The target is the UPF0310 protein Fsol_00311 from Pseudomonadota.

Target sequence: MPKFWIGVASKEHVENGVKLGICQFCHGKLAPAKRPKLGDFIIYYSSKVKMHESKVYQKFTAIGIITDDMPYKFDMGGEFQPYRRNVKYFEGKHTDIKPLINSLSFIKNKDAWGAVFRYGFLEIDRESFEIIAKEMLDESFIQNLAI

Starting minibinder sequence: SIEEYYKKLFKKYEEKGDEGLVELFKFIKEQSKKNPKQAKDTVKFLLSIDVDKLSKEQKREYLKALGQAGRSSNDEELLKSPKVDKIIFKVVRN

Structure prediction before any mutation:
Amino acid sequence: MPKFWIGVASKEHVENGVKLGICQFCHGKLAPAKRPKLGDFIIYYSSKVKMHESKVYQKFTAIGIITDDMPYKFDMGGEFQPYRRNVKYFEGKHTDIKPLINSLSFIKNKDAWGAVFRYGFLEIDRESFEIIAKEMLDESFIQNLAI
Amino acid sequence: SIEEYYKKLFKKYEEKGDEGLVELFKFIKEQSKKNPKQAKDTVKFLLSIDVDKLSKEQKREYLKALGQAGRSSNDEELLKSPKVDKIIFKVVRN
């Protein structure tokens, strides 16, 4: 059975990763990149449009499946060499988190719901993933998640 | 064509037990890295496979091959195809 993961990044960084078919976690750290397995699902949450800006976004911005076994180091032509995973992203719409907060079981403290995203990477339960995915994806695609 | 080439290999290797198609998908993945110009035809071939007939191990290597060929094709319309998404869901649901 696949596992379900949330990564946190700005909308801008997520869009770049979607174009390349990749993901990175916690600014390219190896340890979180090792946790998802081939066939696991990932959702990106973006609190902001761009890193270091105050403009609020607060939406789920990408959804896909991990398509490799291992992280790999990417050489960006400098000292920053983030660890990446390959992802097949689905065509999904950006989805506001606020209407979903009370339904997402991984959010224990509804008054401080943003705290679960503080470390930039977490595993979530299947039921929470399906709630988010139903808002992001066409219903026909969701039916294939039932096991 | 590349699609016809892989169709012939598929028929040959599916008769060689579980490992036959496992090795074929590994080969297709590596070829997609090396020869991106062929990647669109490779995706077309992979989408023609009845994934419900694949073993669990064959599905794992299929998913890696499809992911690589899709990235190598650099074709956004092909990558957004509902057909691709449907097949991926079939592969991961068991």
């Amino acid at each position: 059975m696949p596992k379900f993961w949330i990564g946190v990044a700005s909308k801008e960084h997520v869009e770049n990763g979607v174009k390349l078919g990749i993901c990175q976690f916690c600014h390219g750290k190896l340890a979180p990149a090792k946790r998802p397995k081939l066939g696991d699902f990932i959702i990106y949450y973006s609190s902001k449009v761009k890193m270091h800006e105050s403009k609020v976004y607060q939406k789920f911005t990408a959804i896909g499946i991990i398509t490799d076994d291992m992280p790999y180091k990417f050489d960006m032509g400098g000292e920053f060499q983030p660890y990446r995973r390959n992802v097949k992203y689905f065509e999904g719409k950006h989805t506001d988190i606020k209407p979903l907060i009370n339904s997402l079981s991984f959010i224990k403290n509804k008054d401080a719901w943003g705290a679960v995203f503080r470390y930039g990477f977490l595993e979530i339960d299947r039921e929470s993933f399906e709630i988010i995915a139903k808002e992001m994806l066409d219903e026909s695609f969701i039916q294939n998640l039932a096991i | 064509s590349i699609e016809e080439y892989y169709k012939k290999l598929f028929k040959k290797y599916e008769e060689k037990g579980d490992e036959g198609l496992v090795e074929l998908f590994k080969f297709i993945k590596e070829q997609s890295k090396k020869n991106p110009k062929q990647a669109k035809d490779t995706v077309k071939f992979l989408l023609s496979i009845d994934v419900d007939k694949l073993s669990k191990e064959q599905k794992r290597e299929y998913l890696k091959a499809l992911g690589q060929a899709g990235r190598s094709s650099n074709d956004e319309e092909l990558l957004k195809s509902p057909k691709v998404d449907k097949i991926i869901f079939k592969v991961v649901r068991n």

Structures and outcomes alike are computed rather than measured, with each effect drawn from a comparison of predicted interfaces.

## Variant 1: D85Q

D85, in the binder's helix 6, forms a salt bridge with target K88 and rests against F90 and F141. With D85Q, predicted affinity falls sharply, and the binder has no reliable placement. Glutamine can still form hydrogen bonds but is neutral, so losing the charge pair is a likely cause.

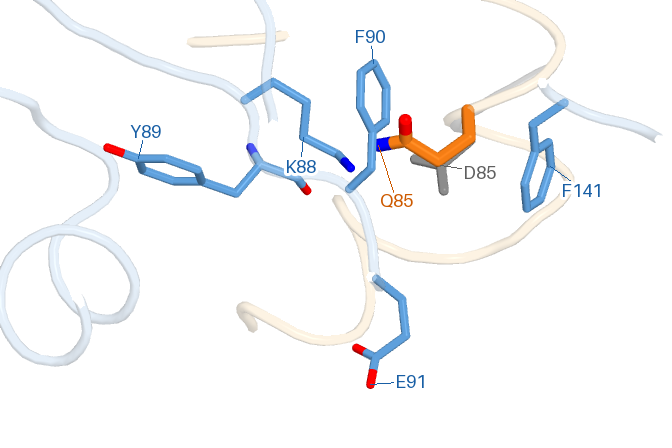
D85Q laid onto the earlier pose, with the old side chain gray, the new one orange, and target residues including K88, F90 and F141 blue. These views use one predicted model apiece and draw its polar contacts as dashes; the text follows the consensus of the predictions, so the two can differ.

## Variant 2: K64S

K64S shortens a helix 4 lysine that lies along target L38, D68 and D69 and forms a salt bridge with D69. The variant is expected to be a weaker binder than the starting design. Its pose is uncertain, but serine probably offers too little reach, as well as no charge for this acidic loop.

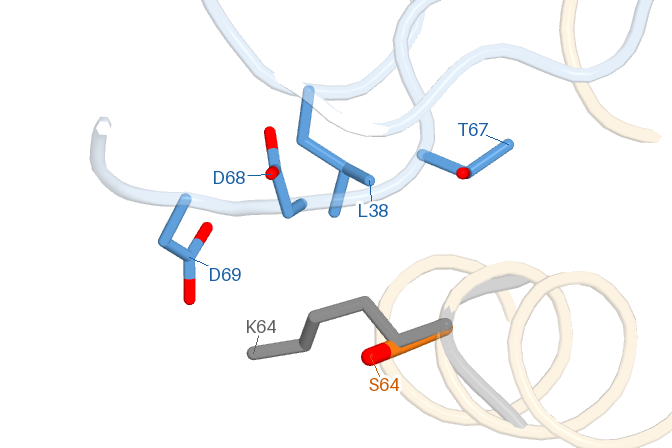
K64S laid onto the earlier pose, beside target L38, D68 and D69.

## Variant 3: F89P

The binder's F89, in helix 6, nestles among target F41, F90, F141, N144 and L145. F89P brings a large fall in predicted affinity and leaves no dependable pose. Proline cannot cover this mostly hydrophobic patch as an aromatic ring does, and it lacks the backbone NH that a helix uses for hydrogen bonding. Either could contribute.

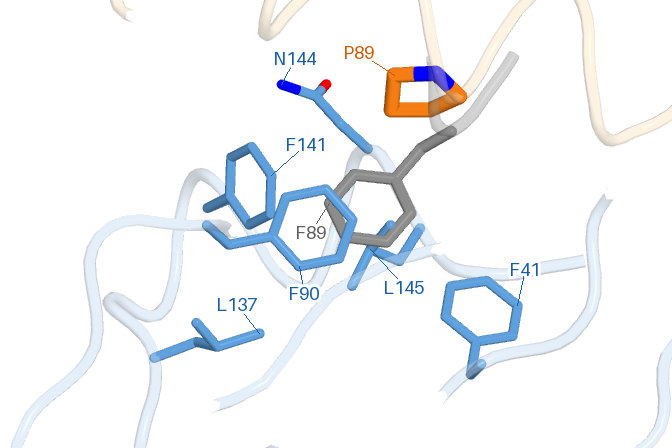
F89P among target F41, F90, F141, N144 and L145.

## Variant 4: K29Y+R60Y

K29, in helix 2, has no consistent target contact, while R60, in helix 4, touches target L38 and pairs with D69. Changing both to tyrosine is expected to give a much weaker binder, with no clear docking position. A rigid ring may suit position 60 less than a flexible, positive chain, though K29Y could also be responsible.

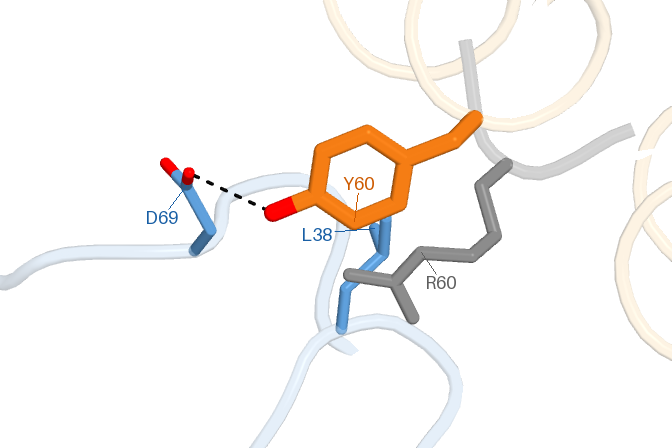
R60Y beside target L38 and D69.

## Variant 5: D85A

D85A trims away the carboxylate that pairs with target K88 next to F90 and F141. Predicted affinity falls steeply, and the complex is poorly defined. A longer polar residue and a small nonpolar one have now fared alike, which suggests that aspartate's negative charge matters here.

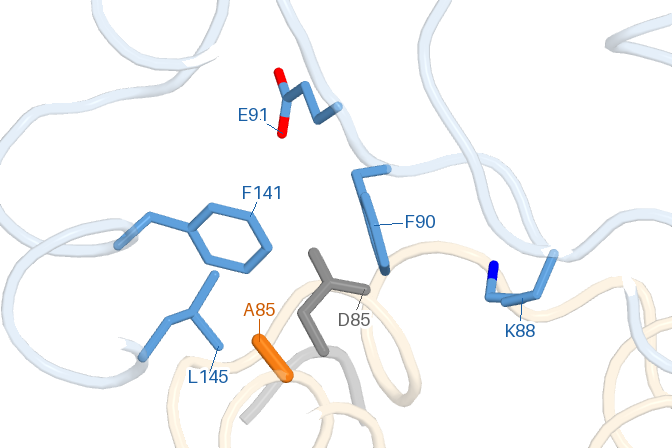
D85A near target K88, F90 and F141.

## Variant 6: R71E

R71 extends from helix 4 to lie against target G21 and N86 and hydrogen bond with T67. The charge reversal R71E is expected to make a far weaker binder, and no trustworthy pose emerges. Glutamate is shorter and accepts hydrogen bonds where arginine donates them, so it probably cannot serve the same partners.

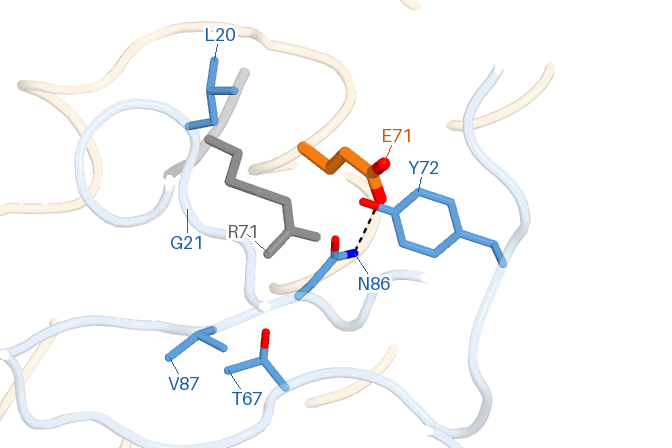
R71E with target G21, T67, Y72 and N86.

## Variant 7: D50N+E76A+V92L

Of these binder residues, only V92 in helix 6 steadily touches the target, at F41 and I65. D50 sits in a loop and E76 in helix 5. Together the mutations cause a large fall in predicted affinity and leave the pose unresolved. Leucine may crowd the space that valine occupies, but its effect cannot be separated from the other two.

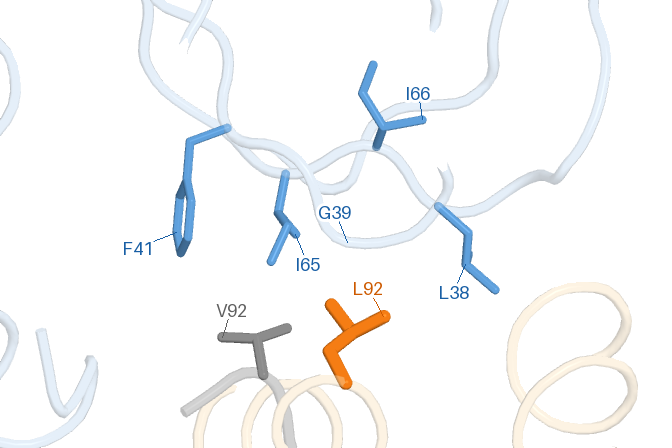
V92L near target G39, F41 and I65.

## Variant 8: K64M+G67N

Both mutations lie in helix 4, where K64 pairs with target D69 and G67 only grazes T67. Predicted affinity falls, and the binder settles in a shifted position.

M64 touches only D68, while N67 hydrogen bonds to the backbone of T67 and meets N86. Binder R60 moves its packing from L38 to D69, and R71 gives up G21 and T67 while gaining a hydrogen bond to N86. As with K64S, the missing salt bridge may be costly, though adding a side chain at position 67 could also displace the helix.

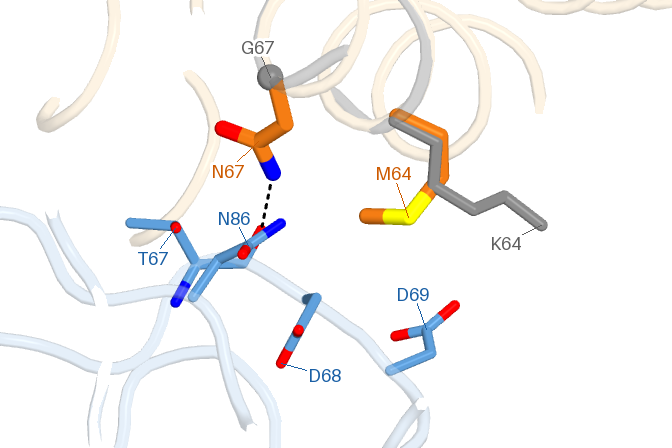
K64M+G67N with the old binder laid onto the new pose, beside target T67, D68, D69 and N86.

## Variant 9: F89Y

F89Y adds a hydroxyl to the binder ring that sits among target F41, F90, F141, N144 and L145. The result is expected to be a much weaker binder, and it cannot be placed with confidence. Tyrosine keeps the ring and is compatible with a helix, so the patch probably has little tolerance for extra length or a buried polar group.

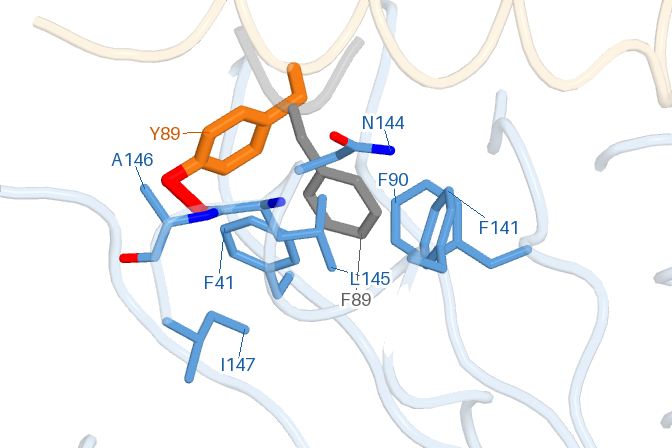
F89Y among target F41, F90, F141, N144 and L145.

## Variant 10: N74F+V92I

N74, in helix 5, makes no lasting target contact, and V92 leans on target F41 and I65. Under N74F+V92I, predicted affinity falls a long way, with no settled pose. Isoleucine's extra carbon may be too much at position 92, or the new phenylalanine may disturb the binder.

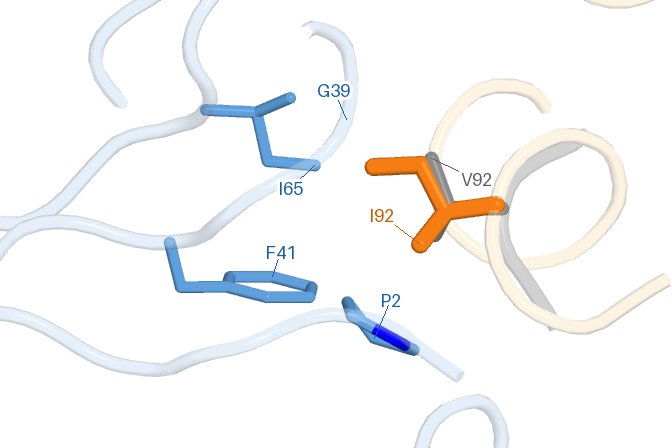
V92I laid onto the earlier pose, near target G39, F41 and I65.

## Variant 11: I87L+V92I

V92I, facing target F41 and I65, now comes with I87L, at a helix 6 position that has no regular target partner. This too is expected to be a far weaker binder, and its placement is unreliable. Every variant that enlarges V92 fares badly, which points to a tight fit, although none changes V92 alone.

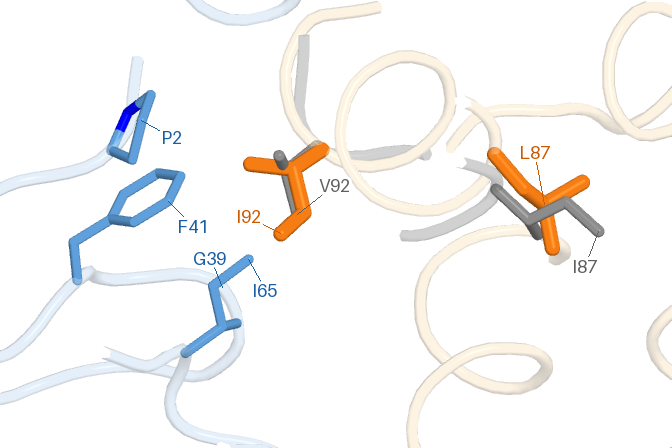
I87L+V92I laid onto the earlier pose, with target G39, F41 and I65.

## Variant 12: L79M

L79, in helix 5, meets target K88 through a backbone hydrogen bond. With L79M, predicted affinity rises, and this variant replaces the starting sequence as the best design so far. M79 keeps the hydrogen bond and also lies against K88. Its flexible, unbranched side chain probably follows the lysine's hydrocarbon stem better than leucine does.

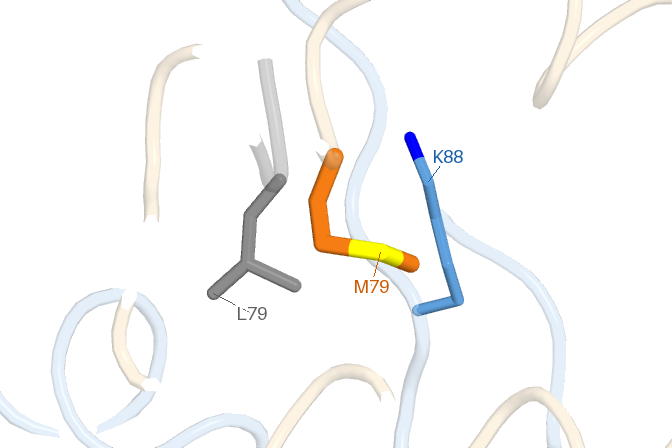
L79M beside target K88.

## Variant 13: K53D+R60K+D75A

These mutations are added to the L79M design. R60 contacts target L38 and D69, while K53 in a loop and D75 in helix 5 have no stable target contacts. The combination is expected to be a stronger binder, and all three are carried forward.

K60 still touches L38 but has no salt bridge to D69, and D53 and A75 gain no steady partners. Binder Q68 now hydrogen bonds to target N86, and R71 trades its bond with T67 for bonds to Y72 and the L20 backbone. A salt bridge between binder K80 and target E91 is lost. The new hydrogen bonds may outweigh these losses, but no single mutation can be credited.

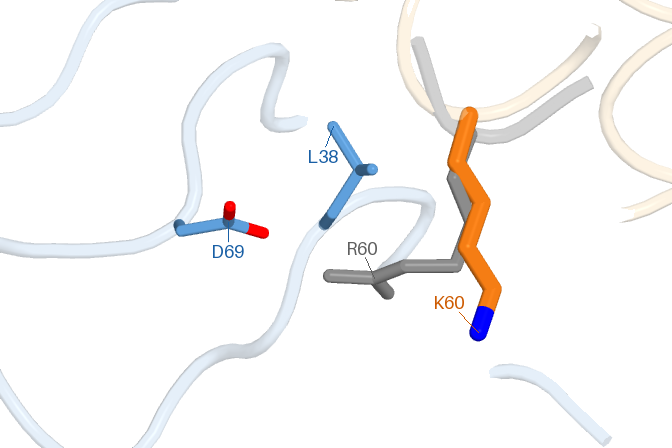
R60K beside target L38 and D69.

## Variant 14: E15K+E76K

Two binder glutamates, E15 in helix 1 and E76 in helix 5, become lysines. Neither glutamate consistently touches the target. Predicted affinity rises over the best design so far, and both mutations are kept.

K76 hydrogen bonds to the backbone of target V18 and K19, near the end of a helix, where exposed carbonyls would suit an amine better than a carboxylate. K15 finds no lasting partner, so E76K is the likelier contributor, though it is not tested alone.

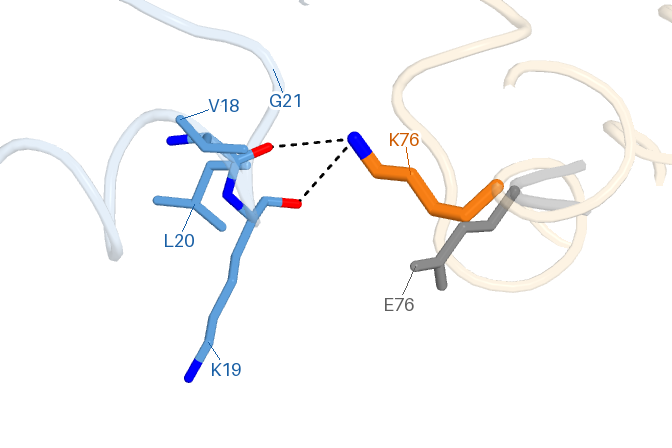
E76K near target V18, K19, L20 and G21.

## Variant 15: L63Y

L63, in helix 4, rests on target L38 and T67. L63Y is expected to be a much weaker binder than the best design so far, so leucine stays. There is no reliable pose to explain the result, but tyrosine may be too bulky or too polar for this spot.

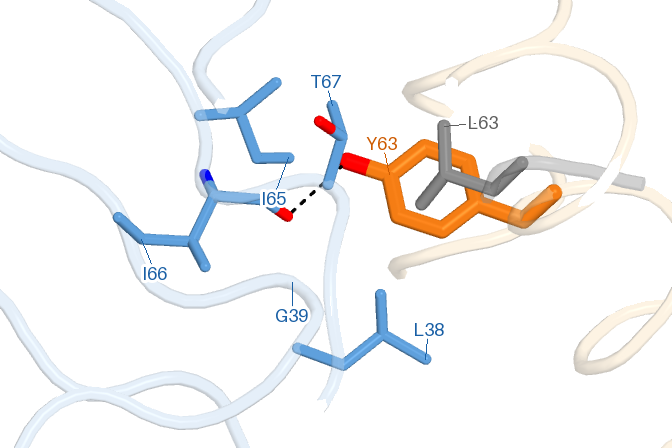
L63Y near target L38, I65 and T67.

## The final design and what the target favors

The best design overall is variant 14, which carries E15K+K53D+R60K+D75A+E76K+L79M. Its predicted affinity is far above that of the starting design, and its interface is modelled with confidence.

Final sequence: SIEEYYKKLFKKYEKKGDEGLVELFKFIKEQSKKNPKQAKDTVKFLLSIDVDDLSKEQKKEYLKALGQAGRSSNAKELMKSPKVDKIIFKVVRN

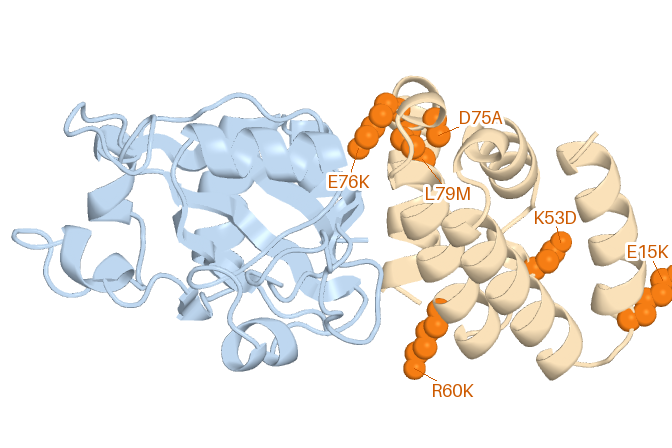
The final complex, with the target pale blue, the binder pale orange, and side chains that differ from the start as orange spheres.

On binder helix 6, the predictions favor closely fitted hydrophobic residues: phenylalanine at 89 among target F41, F90 and F141, and probably a small valine at 92 against I65. Beside them, they favor aspartate at 85 to pair with target K88. Binder I88 and R93 also make contact, but are never varied.

On helix 4, they favor leucine at 63 against target L38, lysine at 64 for D69, and arginine at 71 to donate hydrogen bonds to L20, Y72 and N86. Position 60 accepts lysine without a salt bridge. On helix 5, they favor methionine at 79 along target K88, and probably lysine at 76 for the backbone of V18 and K19.

The changes to avoid, by these predictions, are removing or reversing the charges at binder positions 64, 71 and 85, putting proline or tyrosine at 89, and putting tyrosine at 63. Larger residues at 92 and a ring at 60 also look unfavorable, though that evidence comes only from combined mutations.